Side-chain edits in a nanobody designed against a DUF424 protein

The target was a DUF424 domain-containing protein from unclassified Candidatus Bathyarchaeota.

Target sequence: MSEVYLRTSKHGRDTLVAVCDAELLGQTLKGGRVPFKVSEEFYKGIPGNIEEAIEAMHHATICNLVGKRIVEAAIDKKLVHSKAVIYFGDTPHAQIVKL

Starting nanobody, numbered sequentially along its chain: EVQLVESGGGLVQPGRSLTLSCAASGFNFDLSLLGWYRQAPGKQRELVAAIFYGAANYADSVKGRFTISRDNAKNSIYLQMNSLRPEDTALYYCAKLPAGVADPGDDGFYLYWGQGTQVTVSS

Structure prediction before any mutation:
Amino acid sequence: MSEVYLRTSKHGRDTLVAVCDAELLGQTLKGGRVPFKVSEEFYKGIPGNIEEAIEAMHHATICNLVGKRIVEAAIDKKLVHSKAVIYFGDTPHAQIVKL
Amino acid sequence: EVQLVESGGGLVQPGRSLTLSCAASGFNFDLSLLGWYRQAPGKQRELVAAIFYGAANYADSVKGRFTISRDNAKNSIYLQMNSLRPEDTALYYCAKLPAGVADPGDDGFYLYWGQGTQVTVSS
């Protein structure tokens, strides 16, 4: 079983890396101000592990993460500041840009 | 439809301050990655500040002088620009960066920006 789904795409000069914990794909997360759909159209890339996702994030200009596994790993690697984390119940979501 | 409307630009002397405002509509503001781009004459458009939730990031050229902030109740972001220099002269665009959640049927892959507001820093 993969740990995450990892999607990389180009948007002009930006490289977007979208990562979700594998079990979250397709779910609607509740417990935040508005519900959050972990949409397959946005998040369903290749299956992978945390290390592959972290490596992809190092090469991205924009990262979009959802799930305890990936967000906690990204905070541990100092790629995500805790101030950038929104919670849906216990499930974290973060978006970052590298300038 | 995504709308971003900038205001607050103008002509100012070096060392002075301006506050830019951006009113946003047509998308999920709370879950969006938002920012300010600028484009100086003869230069490529560059991202100078971005904000998601409570975290802000800045380009090195403006760090310490510019502050981005957001007001979710007003669906607005702001750019406080202090200690302005002639090289800050540019058209400033409010932007929704690709990666945000959009309305149903919109996948959030596109960069959106408004018409821009001109900032001119000159003696």
């Amino acid at each position: 079983m993969s740990e995450v789904y990892l999607r990389t795409s180009k948007h002009g000069r930006d490289t977007l890396v979208a990562v979700c914990d594998a079990e979250l794909l397709g779910q609607t997360l509740k417990g935040g101000r508005v519900p959050f759909k972990v949409s397959e159209e946005f998040y369903k890339g290749i299956p992978g592990n945390i290390e592959e996702a972290i490596e992809a994030m190092h090469h991205a200009t924009i990262c979009n993460l959802v799930g305890k596994r990936i967000v906690e790993a990204a905070i541990d690697k100092k790629l995500v500041h805790s101030k950038a984390v929104i919670y849906f119940g216990d499930t974290p979501h973060a978006q970052i840009v590298k300038l | 439809e995504v709308q971003l409307v900038e205001s607050g630009g103008g002509l100012v002397q070096p060392g002075r301050s301006l506050t830019l405002s951006c009113a946003a509509s047509g998308f999920n503001f709370d879950l969006s990655l938002l920012g300010w781009y600028r484009q100086a004459p003869g230069k490529q458009r560059e991202l100078v500040a971005a904000i998601f939730y409570g975290a802000a990031n800045y380009a090195d050229s403006v760090k310490g002088r510019f502050t981005i902030s957001r007001d979710n109740a007003k669906n607005s972001i702001y750019l406080q620009m202090n200690s302005l220099r002639p090289e800050d002269t540019a058209l400033y665009y409010c932007a929704k960066l690709p990666a945000g959640v959009a309305d149903p049927g919109d996948d959030g892959f596109y960069l959106y920006w408004g018409q821009g507001t001109q900032v001119t820093v000159s003696s």

All structures were computed, and every binding outcome was inferred from them rather than measured.

The first design carried D30R/L31I/G108D on the binder, and its predicted affinity fell far below that of the start. Binder D30 had formed a salt bridge with target R33, while L31 had nestled against target V34, F36 and F88, and G108 had only grazed target F42. Charge repulsion and a beta-branched side chain at position 31 were plausible liabilities, but no reliable pose emerged and no single edit could be blamed.

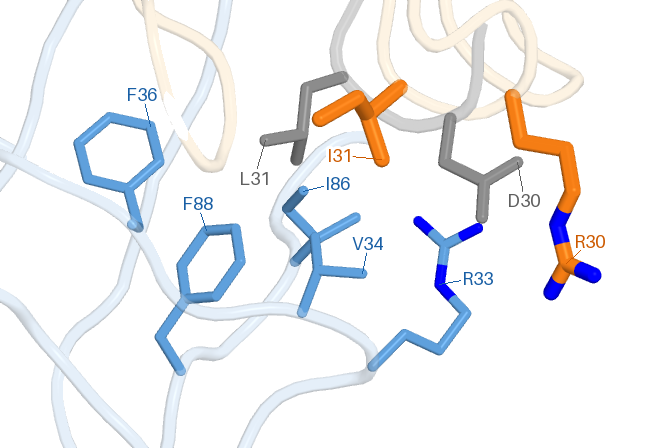
L31I and D30R near target R33, V34, F36 and F88, with old side chains gray, new ones orange and target residues blue. Each close-up shows one of several predicted models, with close polar atoms joined by dashes; the text counts only contacts that most of the models share.

L31E/F52L/Y53G made predicted binding much weaker than the start's. Binder F52 had rested on target A84, I86, A94 and Q95, and Y53 on target V85 and I86. The edits removed both aromatic rings and introduced a charge where L31 had met nonpolar neighbors. Together they probably spoiled hydrophobic packing, although the complex could not be modelled with confidence.

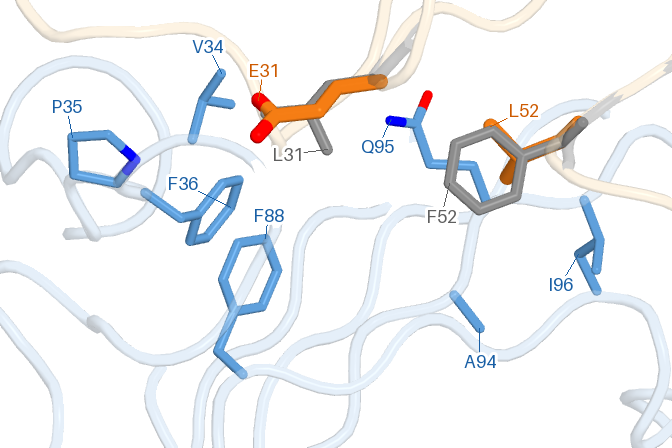
F52L and L31E, laid onto the earlier design's pose, near target V34, F36, F88, A94 and Q95.

A99S could be called neutral for predicted binding. Serine kept the backbone hydrogen bond that alanine had made to target N64. Elsewhere, packing against target F88 and V85 was lost, as was the hydrogen bond from binder N57 to the backbone of target V97, without evident cost. The edit was not kept.

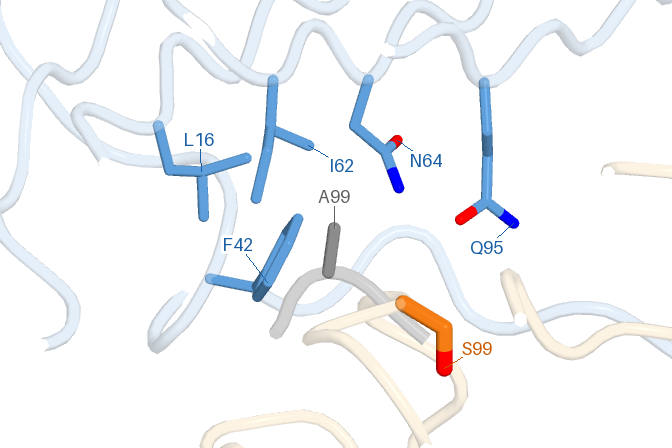
A99S among target L16, F42, I62, N64 and Q95.

With F52R on the binder, computed affinity dropped sharply relative to the start. Phenylalanine had covered the largely nonpolar patch around target A84, I86 and A94, and the arginine design had no dependable pose. A flexible, charged side chain was presumably a poor substitute for a flat hydrophobic ring, because burying a charge means stripping away its water.

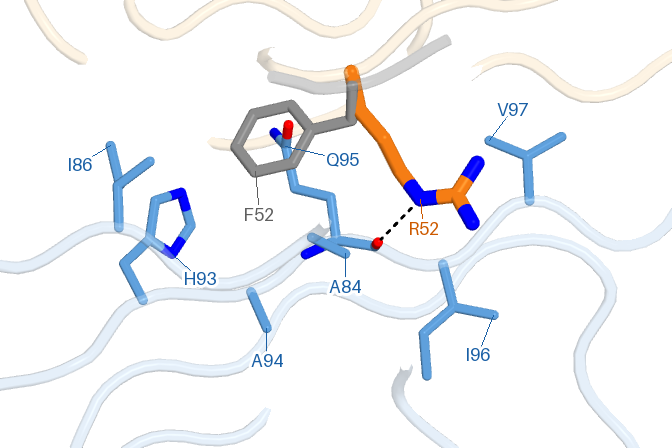
F52R beside target A84, I86, A94 and Q95.

Y53L/A59G/P98L greatly weakened predicted binding, leaving the start as the best design so far. Binder Y53 had leaned on target V85 and I86, and P98 on target H11 and I62, whereas A59 had scarcely reached target L99. Removing a proline and adding a glycine can each loosen a backbone, but without a trustworthy pose the cause remained open.

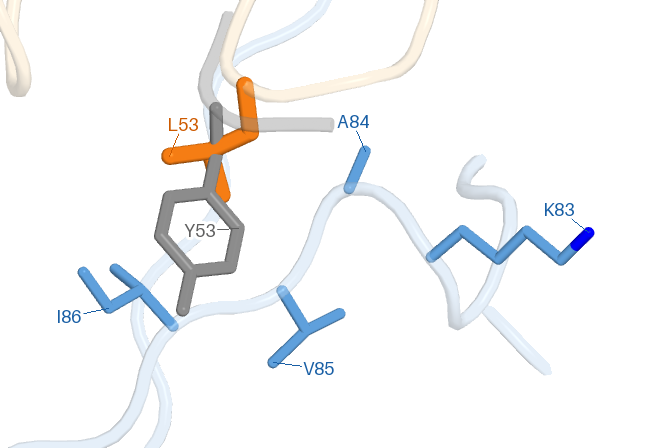
Y53L beside target K83, A84, V85 and I86.

G54R counted as a winner for predicted binding by a wide margin and gave the new best design so far. Glycine had made a backbone-to-backbone hydrogen bond with target K83. Arginine preserved it and also packed against that lysine. Although both residues are positive, each has a long hydrocarbon stem, and contact along these stems may have supplied the gain while the charges stayed apart.

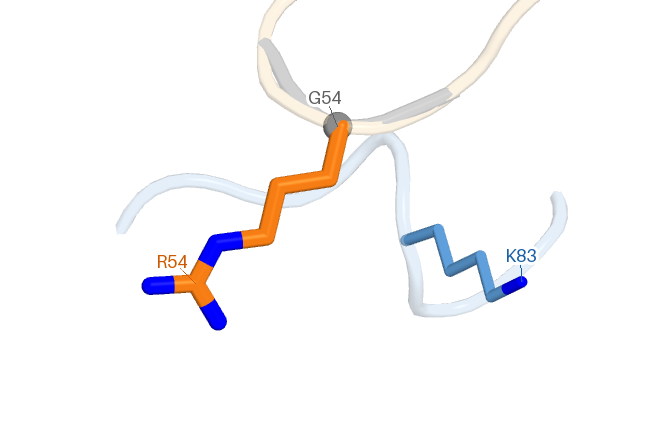
G54R next to target K83.

With L97M added to the G54R design, predicted affinity was about the same. Leucine had contacted target I62 and V97, whereas methionine retained only I62. Binder A50 gained packing with target V97, and P98 with target L16, which may have balanced the loss. Leucine was retained.

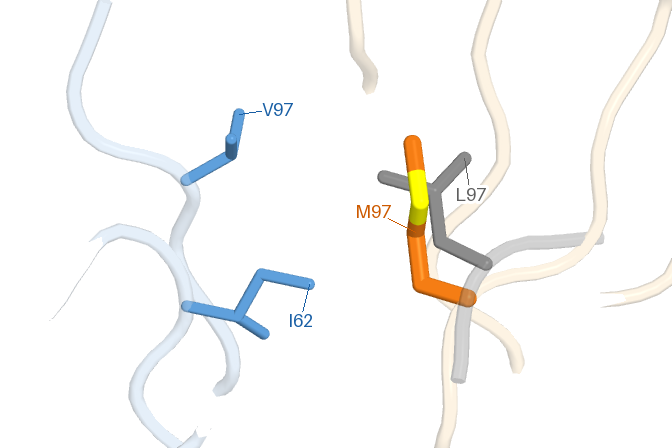
L97M beside target I62 and V97.

L31P/P98T/V101G made little difference to modelled binding and was not carried forward. Binder position 31 gave up packing with target F88 but kept its backbone hydrogen bond to target Q95. T98 lost proline's close fit against target H11 and I62, and binder F109 lost some interactions too. New backbone hydrogen bonds, from binder G101 to target K37 and from binder A55 to target K83, perhaps compensated.

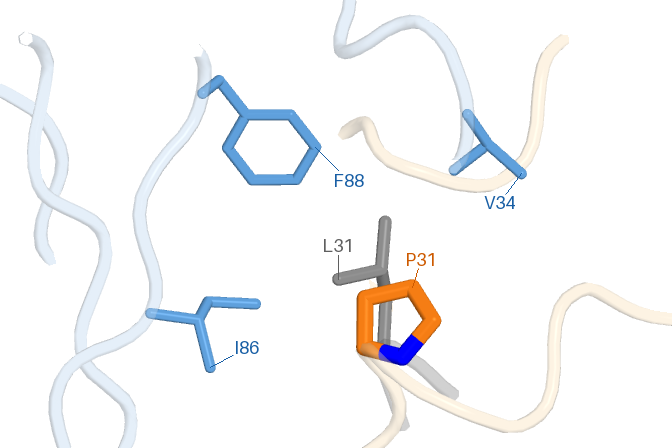
L31P near target V34, I86 and F88.

F52N was a heavy loser for predicted binding against the G54R design. Asparagine hydrogen-bonded to the backbone of target Q95 and still lay against that residue, but abandoned target A84, I86 and A94. Neighboring contacts shifted, with binder Y53 leaving target V85 and engaging target H93. The new polar interactions apparently could not repay the loss of hydrophobic coverage.

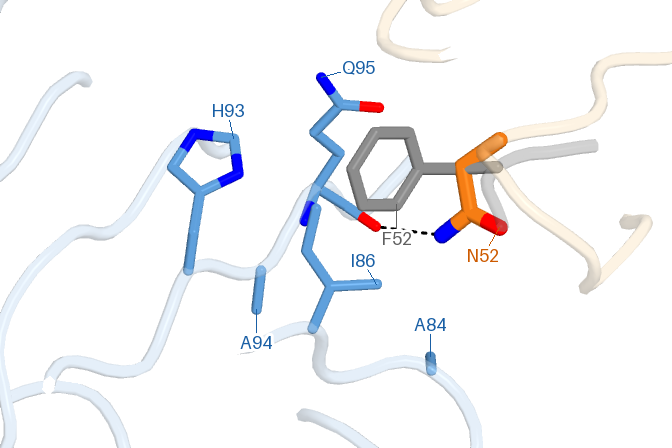
F52N among target A84, I86, H93, A94 and Q95.

The design bearing L33N/R54I/P98K had far lower predicted affinity than the best design so far. N33 only skimmed target V97, where leucine had packed. I54 still touched target K83 but lacked the backbone hydrogen bond, and K98 kept target H11 while losing I62. Framework contacts with target R13 and V97 also vanished. With losses so widespread, the share due to each edit was unclear.

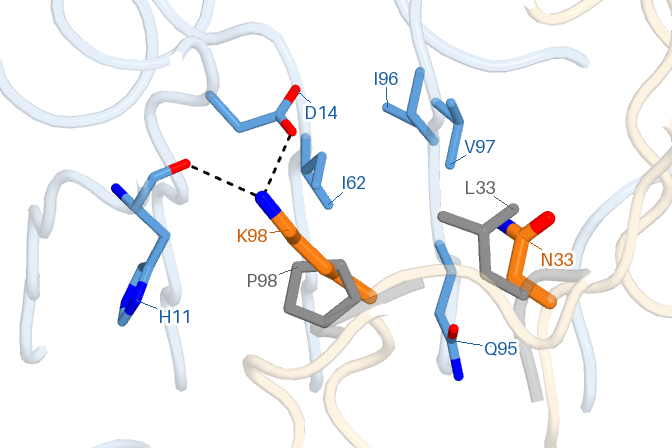
P98K and L33N near target H11, I62, Q95 and V97.

F52H made computed binding much weaker, and the G54R design remained in place. No convincing pose was found to replace the one in which phenylalanine covered target A84, I86, A94 and Q95. Histidine is aromatic but smaller and more polar, which suggested that a ring alone was insufficient for this patch.

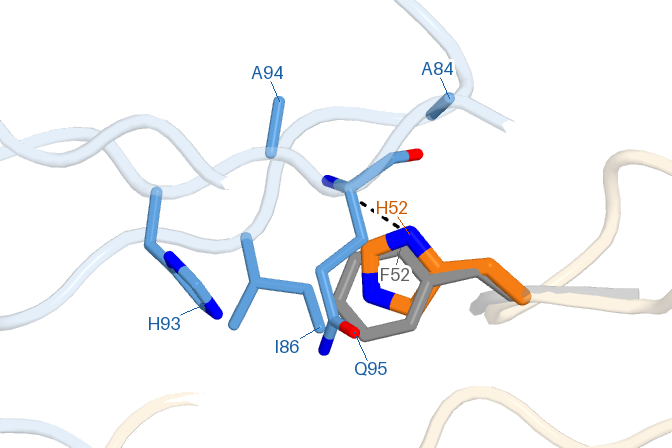
F52H beside target A84, I86, H93, A94 and Q95.

Y53A was a winner for predicted binding and joined G54R in the best design so far. Tyrosine had lain against target V85 and I86, whereas alanine contacted target A84. A methyl group may have let the loop sit more comfortably against the target, although the contacts alone did not explain why giving up the large ring helped.

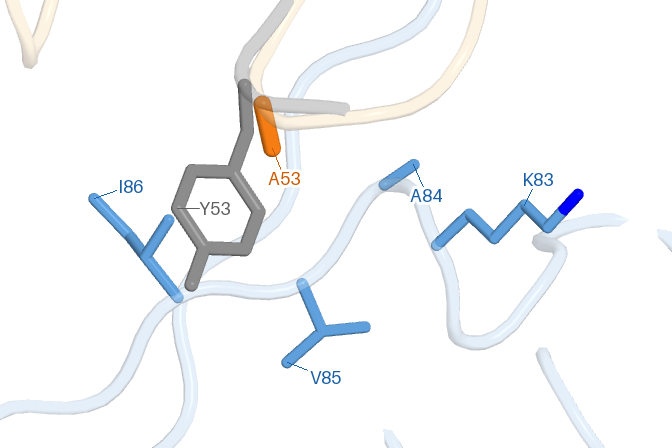
Y53A next to target K83, A84, V85 and I86.

When F52N was placed on the Y53A/G54R binder, predicted affinity again fell steeply. Asparagine once more traded packing with target A84, I86 and A94 for a hydrogen bond to the backbone of target Q95. Binder A53 also lost target A84, and R54 lost its backbone bond to target K83. A smaller neighbor thus did not seem to relieve the need for phenylalanine.

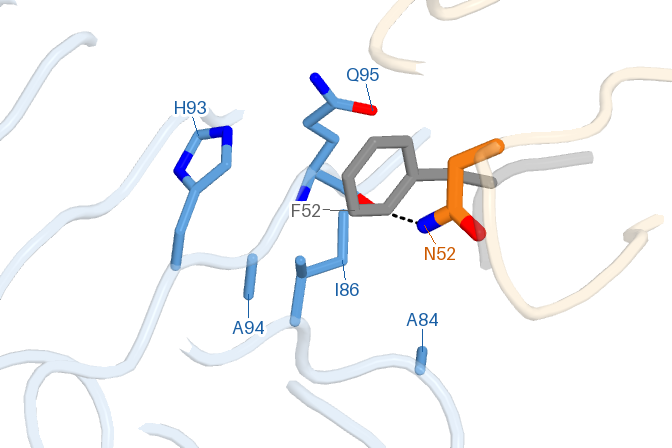
F52N with target A84, I86, H93, A94 and Q95 around it.

S32R/L33H/F109L made modelled binding far weaker than that of Y53A/G54R. Binder position 32 remained marginal, while H33 added a backbone hydrogen bond to target Q95 and packing with target I96. L109 kept target H11 and F42 but no longer packed against target R7 and L16, and binder Q44 lost its hydrogen bond to target R13. Either the reduced reach at 109 or a polar ring at 33 could have been costly.

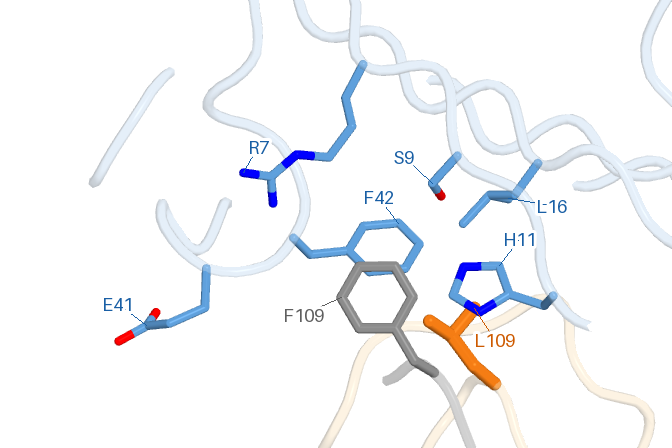
F109L among target R7, H11, L16 and F42.

N28T/Y58S/A99S emerged as a winner for predicted binding, and all three edits entered the best design so far. Before and after, binder positions 28 and 58 only brushed target V34 and L99, respectively. S99 made backbone hydrogen bonds to both target N64 and Q95, where alanine had reached only N64, while binder N57 lost its contacts with target V97 and L99. The added bond may have helped, but A99S alone had been neutral in the starting design, so the credit belonged to the combination.

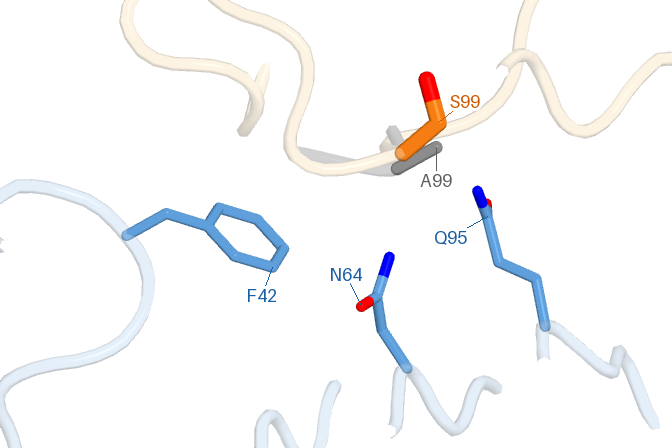
A99S beside target F42, N64 and Q95.

With G100R on this binder, expected affinity roughly matched the best design so far. Glycine had made only glancing contact with target F42 and N64. Arginine packed against F42 and hydrogen-bonded to target S39, but the cost of ordering a long side chain may have cancelled those gains. Glycine stayed.

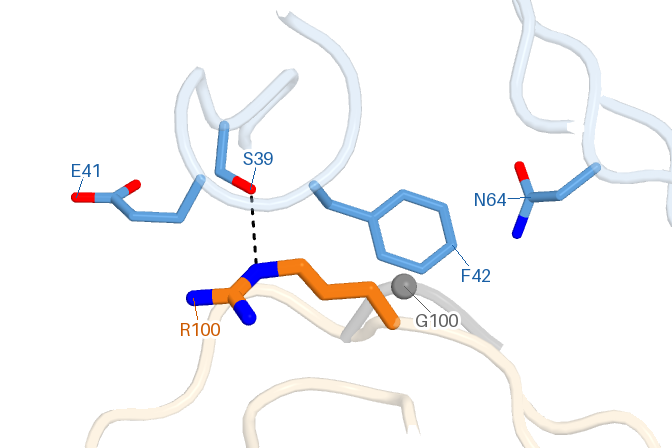
G100R near target S39, E41, F42 and N64.

A55E left predicted binding essentially unchanged and was not adopted. Like alanine, glutamate made a backbone-to-backbone hydrogen bond with target K83 and rested against target K83 and A84. No salt bridge appeared despite the nearby lysine, suggesting that backbone placement mattered more here than charge.

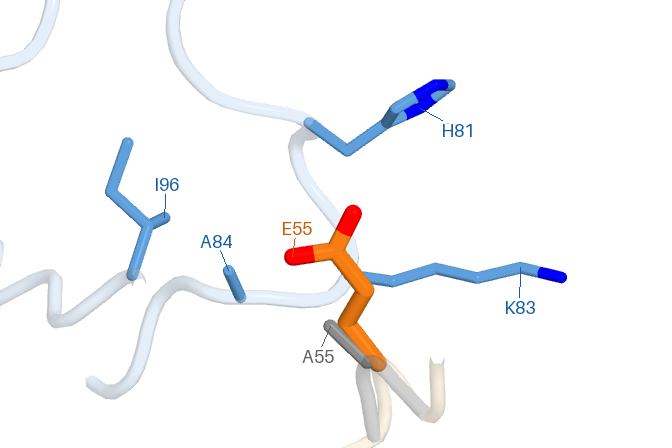
A55E beside target H81, K83, A84 and I96.

D30R could be called neutral for computed binding, so aspartate was retained. The salt bridge with target R33 gave way to packing between two like-charged arginines. Binder F109 meanwhile gained a backbone hydrogen bond to target H11 and lost packing with target R7 and L16. The salt bridge appeared dispensable in this background, perhaps because water screened the charges.

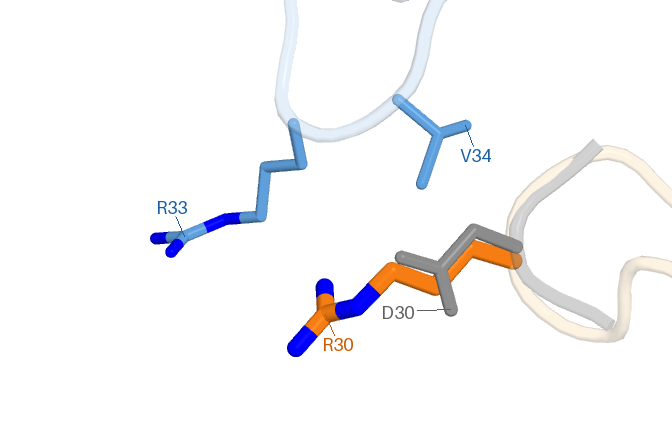
D30R next to target R33 and V34.

With S99I on the binder, predicted affinity decreased relative to the best design so far. The backbone hydrogen bonds to target N64 and Q95 disappeared, and isoleucine made only faint contact with those residues and target F42. Renewed packing of binder N57 against target L99 did not make up the difference. Since alanine and serine had both supported the bond to N64, the bulky, branched side chain probably displaced the backbone.

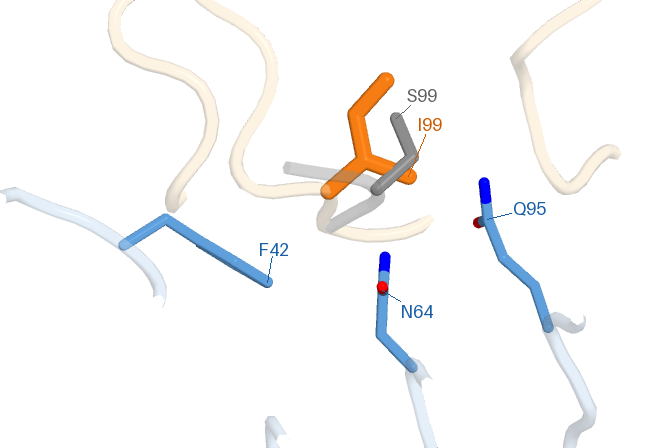
S99I beside target F42, N64 and Q95.

The best design overall carried N28T/Y53A/G54R/Y58S/A99S. It had a confidently modelled interface and was predicted to bind far better than the start.

Final sequence: EVQLVESGGGLVQPGRSLTLSCAASGFTFDLSLLGWYRQAPGKQRELVAAIFARAANSADSVKGRFTISRDNAKNSIYLQMNSLRPEDTALYYCAKLPSGVADPGDDGFYLYWGQGTQVTVSS

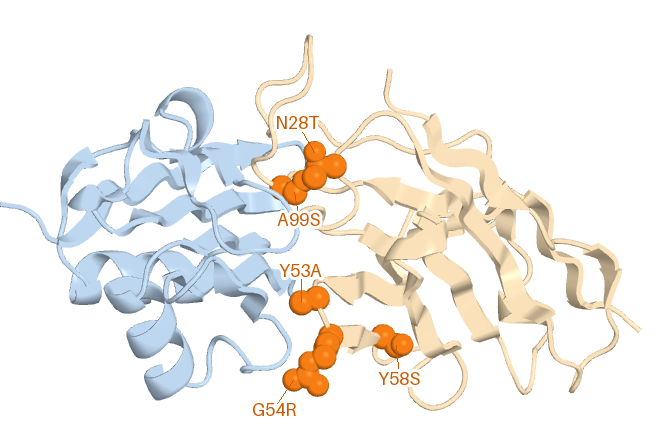
The final complex, with the target pale blue, the binder pale orange and the side chains that differ from the start as orange spheres.

Taken together, the predictions favored hydrophobic coverage of the target's strands, secured by backbone hydrogen bonds. The clearest preference was for binder F52 over target A84, I86, A94 and Q95. Beside it, they favored a small alanine at 53 and a long arginine at 54, with the backbones of 54 and 55 bonded to target K83. At binder position 99, they favored a small residue whose backbone could reach target N64 and, in the best design, Q95.

Further modelled packing came from binder L31 against target V34, F36 and F88, from binder L33, L47 and L97 around target V97, from P98 against target I62, and from F109 across target R7, H11, L16 and F42. Binder Q44 and R45 hydrogen-bonded to target R13. These assignments were less firmly tested, and positions 31, 97 and 98 tolerated some substitutions. New charges at binder positions 30, 55 and 100 brought no predicted benefit. The predictions argued against bulk at 99, urged caution in changing several packing residues at once, and above all disfavored a polar or charged replacement for F52.